The site on this bacterial phosphoenolpyruvate--glycerone phosphotransferase posed a mixed chemical problem. Acidic helical side chains lay beside a nonpolar patch of methionine, proline, leucine and isoleucine, so a binder had to cover greasy surface while accommodating carboxylates that are costly to strip of water. Variants of a 70-residue helical minibinder were ranked against this site, each made from the running best and compared with it. All structures and binding effects were computed, not measured, and may be mistaken.

Target sequence: MLLSKPEIIQMFTKIAQLWNENKDYLSEIDSRFGDGDHGVTIGKIAGLMEKSMNAWEDDDMETFIEDLGDNTMEIGGGSAGPLYGTMIGGLSGPLEGSKPIDAKTLKEMFTECQSAMEDITTAGIGDKTMMDALIPAVEAAQKAEDDIMSILEAAKEAAVRGAKESEQYISKYGRARSYKEQTIGTPDAGAVSTSLFFTGLCDGLK

Starting binder: MTRESKAIVRMGFKVVHRLRYDPTLGPRQRREFIAELARLVARLGALLTPDDPDANRFHAKHAGELREFV

Modelled complex:
């Protein structure tokens, strides 16, 4: 199996669907210790993703994903625009225009994703951010067999587990930081939305 | 926008994010990131053309953000 424009559209359509279906939940958990707007911002990113796919006329996945990342960075409403824009844009790093994506390239896309994020944030696992889902997803993908679905399933499962485990962490970033141990028992909204991203990448192809 | 201008704009977004949201930046590191943003604004300014309104808009945006931090 290789990924080309039709597969990217299926995957990103599923991400946008999952984000839209969960945006009220994301805002609810964000409101406990934050501004309560994570779901609104995620909805804007989902809308941009859908609009970008509808306007996409060629087969150039590299430019499409790079531009989606750049446009996502412009979305206001806290830190989510720049962070998701960096994550999405990082996927374009190993791409070569319209060249179909094989398993090795997909692993490189996820590595580039994490590397791009490490340029914009110092957060690691345990800091109660989106990195609690992203880092485990990338690590699991690297250990998976060189098979597209094996990589996506491993990344999905690790992202979901990382978001769940963020419940036990104390927030080190953003407004939630001032609440300290009170944040224990609530998963990080950014980690949950990131787990939905990897869930959509996987489930969009099923 | 040209690929060069896009890269500069992207770097500007990353630097602004660090300045706004990274609690680990000390005073020296903050000054270094502010100087980097100033360099990025100047580089983007040097690339502006009348027929690239997106580059002009992002230049104004990052210049405004630079003023926020000084």

In the starting model, most contacts came from the binder's helix 1. Its Lys6 formed a salt bridge with target Asp67, and its Arg10 paired with target Glu66 and Asp70 while lying against Met73. Binder Phe13 covered target Met73 and Glu74, binder Lys14 and Arg18 rested on target Ile120, and binder His17 and Tyr21 met the surface around target Ser79. In the following loop, Pro23 touched target Tyr173 and Arg177. From helix 3, Arg57 and Phe58 reached target Glu74.

Against the starting design, Arg18Trp likely lost on binding by a wide margin. The helix 1 arginine had rested on target Ile120, whereas the variant could not be placed reliably on the target. A rigid indole may have suited this spot less well than a flexible, charged chain.

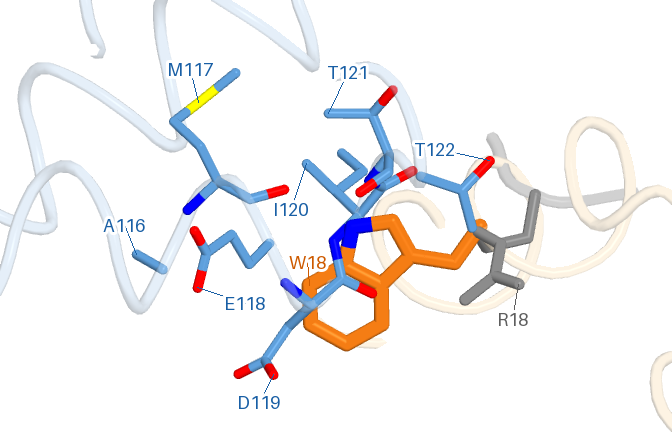
Arg18Trp laid onto the earlier pose near target Asp119, Ile120 and Thr122, with the old side chain gray, the new one orange and target residues blue. These views use one predicted model apiece and draw its polar contacts as dashes; the text follows the consensus of the predictions, so the two can differ.

With Pro23Lys, predicted binding came out much weaker than for the running best. The loop proline had lain against target Tyr173 and Arg177, and the lysine variant had no dependable binding mode. Lost backbone rigidity or a positive charge near Arg177 could have been responsible.

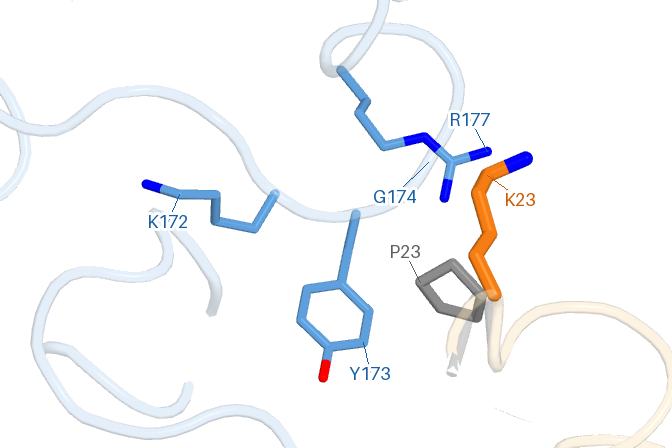
Pro23Lys laid onto the earlier pose, beside target Lys172, Tyr173 and Arg177.

Computed affinity decreased following Phe58His. The helix 3 phenyl ring had leaned on target Glu74, but with histidine the binder's placement was uncertain. The position may have preferred a less polar side chain.

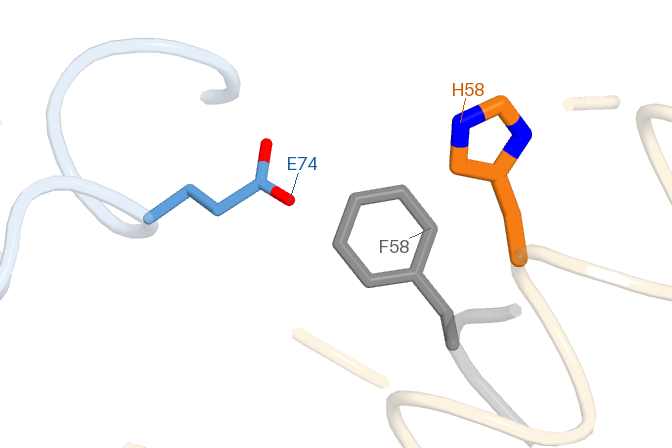
Phe58His laid onto the earlier pose, beside target Glu74.

When Val70Gln was introduced, predicted binding improved greatly, and this variant became the running best. Neither residue made lasting contact with the target from the binder's C terminus, so the contacts did not explain the gain.

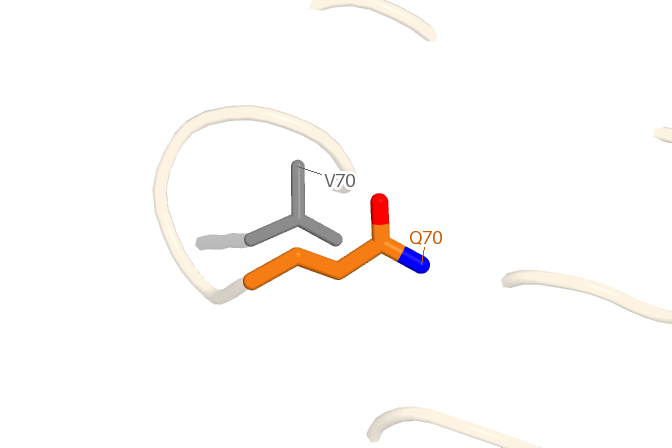
Val70Gln, with no target residue close enough to be drawn.

Against the running best, now carrying Gln70, Arg57Glu was predicted to lose heavily on binding. The helix 3 arginine had formed a salt bridge with target Glu74, while glutamate kept no stable contact. Reversing the charge probably turned attraction into repulsion.

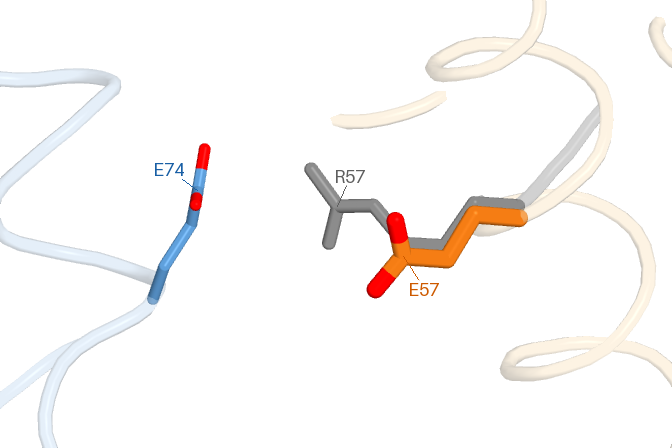
Arg57Glu beside target Glu74.

With Phe13Asn, modelled binding came out far weaker. The helix 1 ring had covered target Met73 and Glu74, and no trustworthy arrangement of the complex emerged for asparagine. A small polar amide presumably could not replace that broad packing surface.

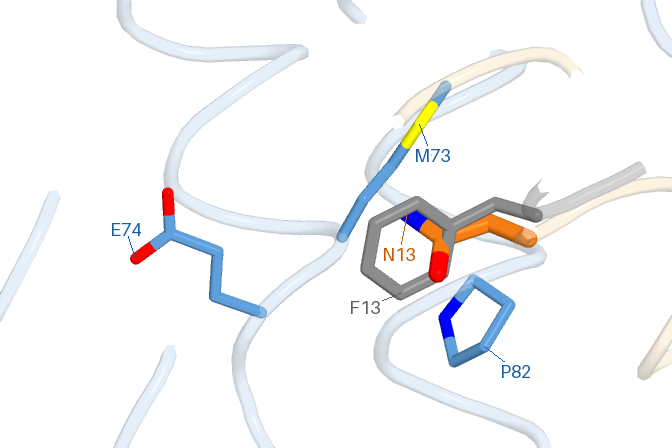
Phe13Asn with target Met73, Glu74 and Pro82.

Following Phe58Leu, predicted affinity increased, and the substitution joined Gln70 in the running best. Leucine only grazed target Glu74, against which phenylalanine had packed, so direct contact did not account for the gain. Taken with the histidine variant, this suggested that nonpolar character mattered more here than a ring.

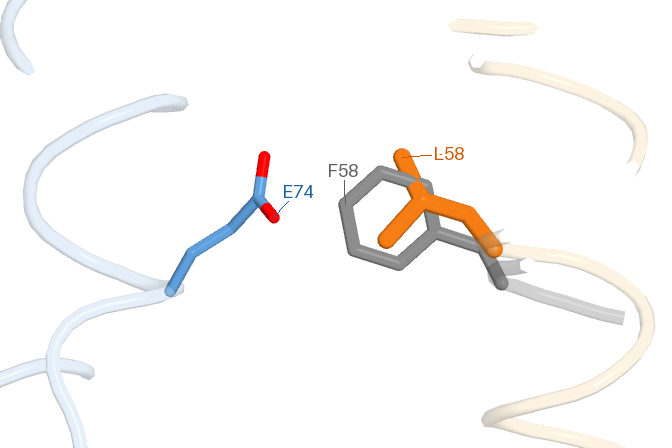
Phe58Leu beside target Glu74.

When Arg10His was introduced into helix 1, computed binding declined sharply. Histidine hydrogen-bonded to target Asp70 and lay against Asp70 and Met73, but arginine's salt bridges to Glu66 and Asp70 were gone. Binder Leu58 settled onto target Glu74 without making up the difference. A shorter, mostly neutral side chain seemed a poor partner for these carboxylates.

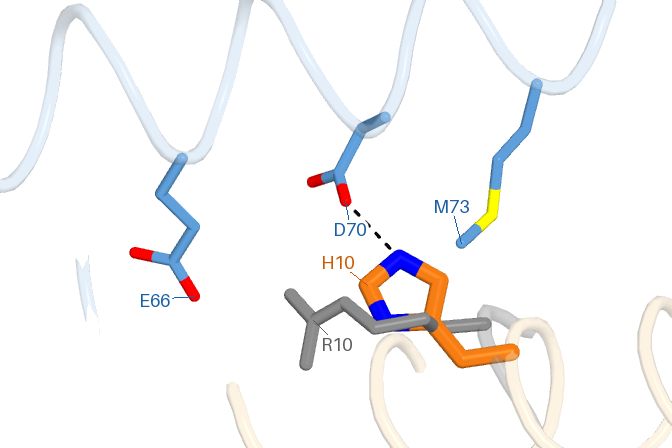
Arg10His with target Glu66, Asp70 and Met73.

Against the running best, Lys6Val was expected to lose by a large margin on binding. The lysine, early in helix 1, had paired with target Asp67, and the valine variant found no convincing position on the target. Valine lacks both the charge and the reach for that salt bridge, which plausibly explained the loss.

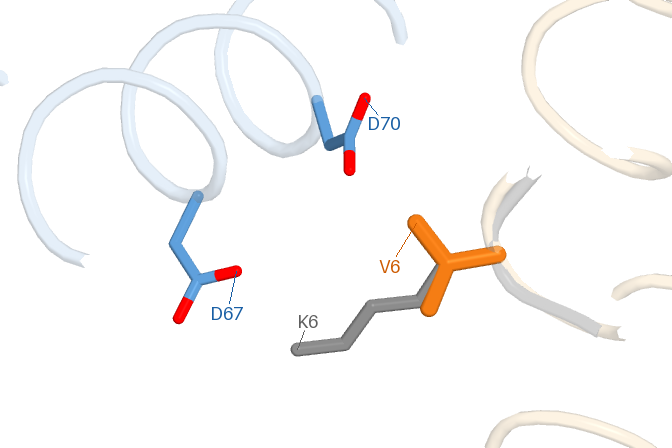
Lys6Val laid onto the earlier pose, near target Asp67 and Asp70.

With Phe13His, predicted binding came out about equal to the running best, and Phe13 was kept. Histidine stayed against target Met73 but gave up the contact with Glu74. Its flat aromatic ring may have supplied what asparagine could not.

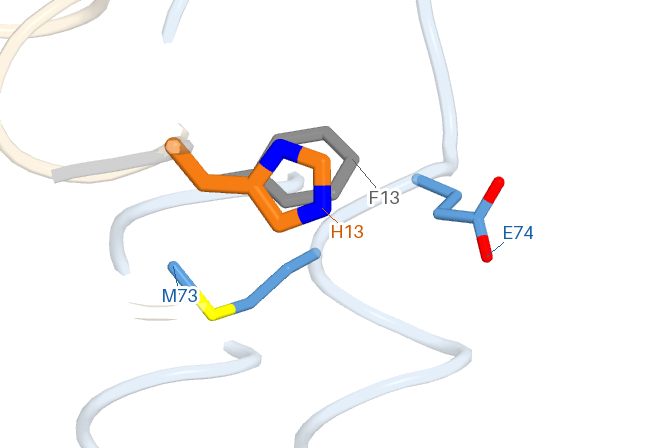
Phe13His with target Met73 and Glu74.

Modelled affinity was roughly maintained following Thr24Ser, which was not carried forward. The loop threonine had brushed target Thr122 and Tyr173, and serine brushed only Thr122. Elsewhere, binder Leu58 gained packing against target Glu74, while binder Pro23 lost target Arg177. The threonine methyl group appeared to matter little at this edge of the interface.

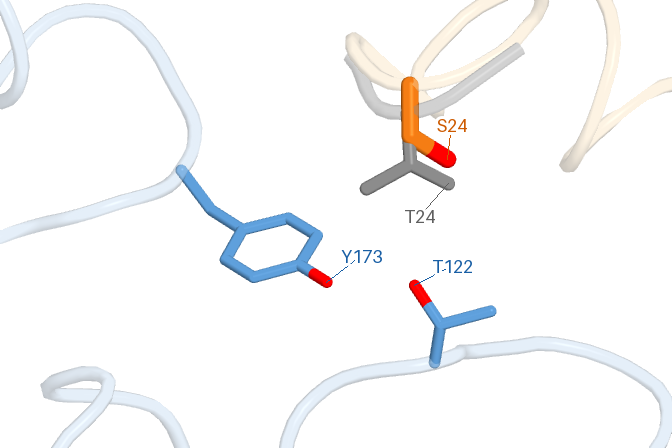
Thr24Ser near target Thr122 and Tyr173.

When Phe13Tyr was introduced, predicted binding declined. Tyrosine covered target Met73 and Glu74 as phenylalanine had, so the contacts offered no clear cause. The added hydroxyl may have been partly shielded from water without gaining a partner.

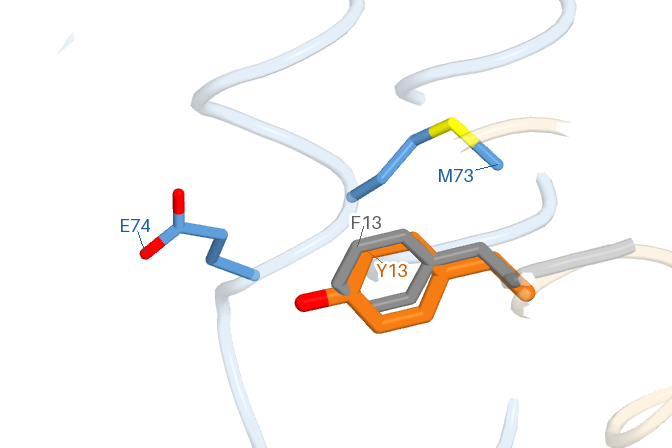
Phe13Tyr with target Met73 and Glu74.

Against the running best, Lys14Trp lost heavily on computed binding. By this stage the helix 1 lysine lay against target Asp119 and Ile120 and formed a salt bridge with Asp119. Tryptophan instead met target Ser79, Pro82, Leu83 and Ile120, with the binder sitting differently on the target. The indole was perhaps too bulky for the original arrangement.

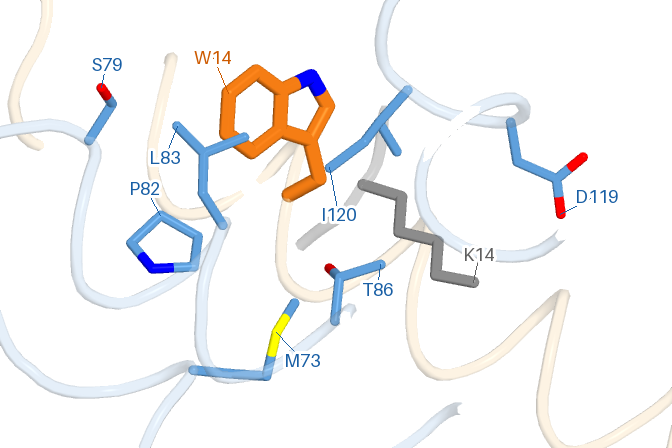
Lys14Trp with target Ser79, Pro82, Leu83, Asp119 and Ile120.

With Arg10Lys, predicted binding came out much weaker. Lysine preserved the salt bridges to target Glu66 and Asp70 but lost the packing against Met73, while binder Leu58 gained contact with target Glu74. Histidine had kept the packing and lysine the charge, which suggested that this position needed both, as arginine's long chain and flat guanidinium can provide.

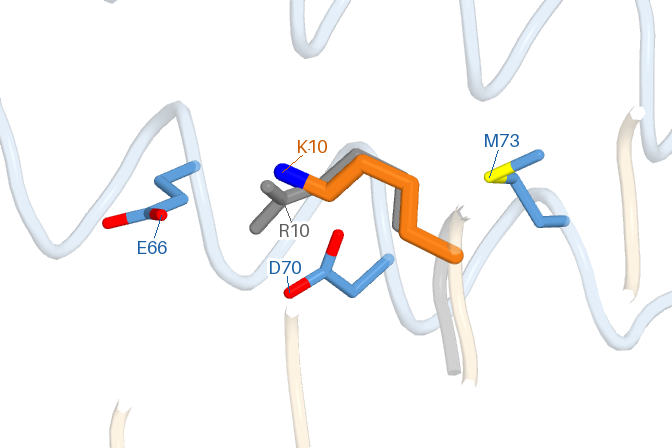
Arg10Lys with target Glu66, Asp70 and Met73.

Following Lys14Ile, computed affinity increased, and Ile14 joined Leu58 and Gln70 in the running best. Isoleucine gave up the salt bridge but still lay against target Asp119 and Ile120, and binder Arg18 gained a hydrogen bond to the Asp119 backbone. A compact nonpolar side chain probably matched Ile120 well and may have let the neighbouring helical turn settle closer.

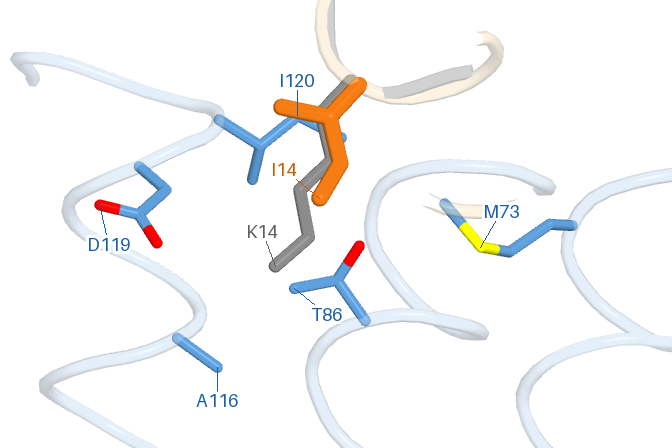
Lys14Ile with target Met73, Thr86, Asp119 and Ile120.

When Arg18Trp was introduced again, now alongside Ile14, modelled binding declined steeply. Tryptophan retained the hydrogen bond to the target's Asp119 backbone and spread its packing from Ile120 to Asp119 and Thr122, but binder Ile14 lost touch with Asp119. The indole may have crowded its neighbour, and it also removed a positive charge near an acidic surface.

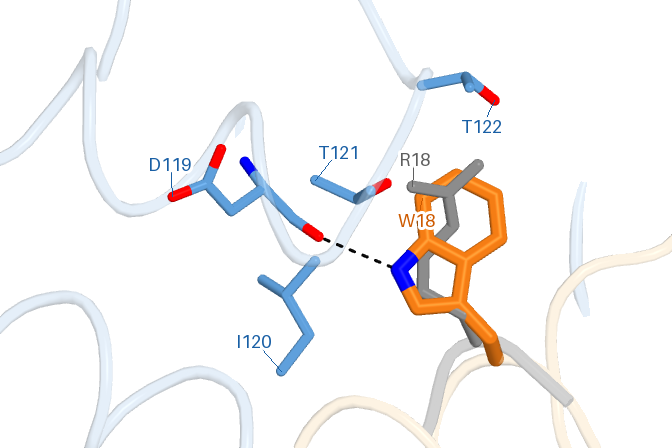
Arg18Trp with target Asp119, Ile120, Thr121 and Thr122.

Against the running best, Ile14Ser was predicted to lose by a wide margin. Serine kept contact with target Ile120 but not Asp119. Binder His17 also lost target Pro82, and binder Arg18 lost its hydrogen bond to the Asp119 backbone. A small polar residue seemed to leave this stretch of helix 1 poorly supported.

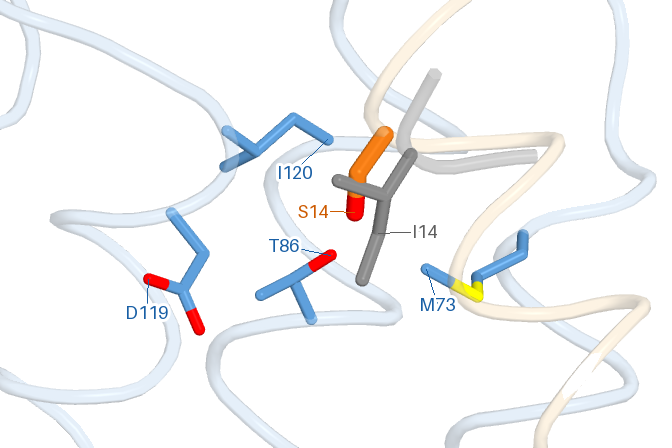
Ile14Ser with target Met73, Thr86, Asp119 and Ile120.

With Phe13Leu, computed binding came out far weaker. Leucine touched target Met73 but not Glu74. Histidine had done the same and tied, so the lost contact alone did not explain the result. A flat ring probably mattered more here than hydrophobicity.

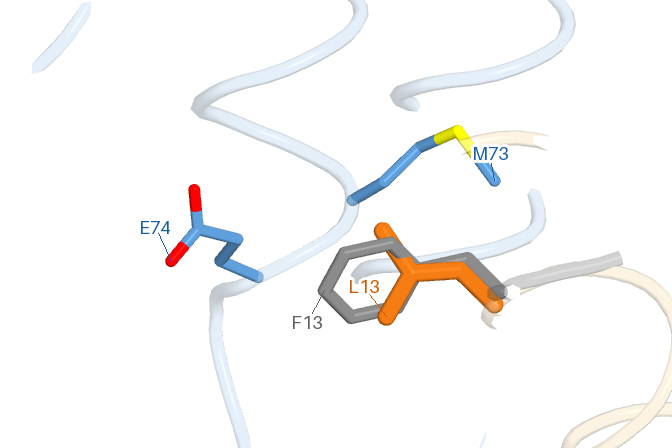
Phe13Leu with target Met73 and Glu74.

The best design overall was Lys14Ile/Phe58Leu/Val70Gln. It was predicted to bind far better than the start, and its interface was modelled with confidence.

Final binder: MTRESKAIVRMGFIVVHRLRYDPTLGPRQRREFIAELARLVARLGALLTPDDPDANRLHAKHAGELREFQ

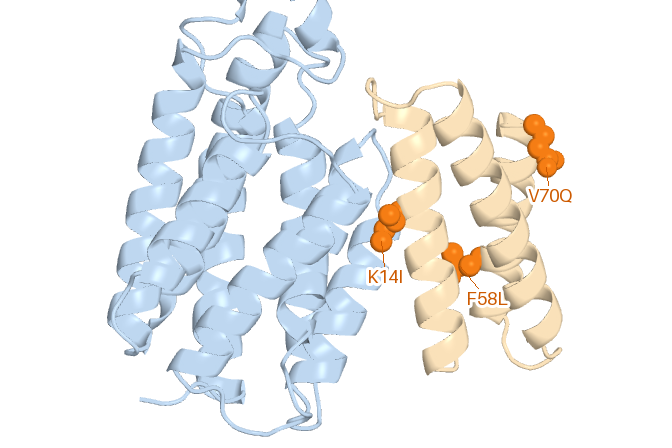
The whole final complex, with the target pale blue, the binder pale orange and the Lys14Ile/Phe58Leu/Val70Gln side chains as orange spheres.

Overall, the predictions favored positive binder side chains facing the target's acidic helix: Lys6 at Asp67, Arg10 at Glu66 and Asp70, and Arg57 at Glu74. At position 10, charge alone did not suffice, and arginine also packed against target Met73. Position 13 did best with a flat ring over Met73, either phenylalanine or histidine. Around target Ile120, the preferred binder residues were a medium-sized nonpolar Ile14 and an Arg18 that reached the target backbone. Pro23 was favored over lysine in the loop, and leucine over either ring at position 58. Gln70 helped for no visible reason, while position 24 accepted threonine or serine. Binder His17 and Tyr21 also lay in the interface but were never varied.

The predictions argued against removing or reversing the positive charges at binder positions 6, 10 and 57, and against shortening Arg10 to lysine. They also disfavored tryptophan at 14 or 18, serine at 14, and asparagine, leucine or, less severely, tyrosine at 13.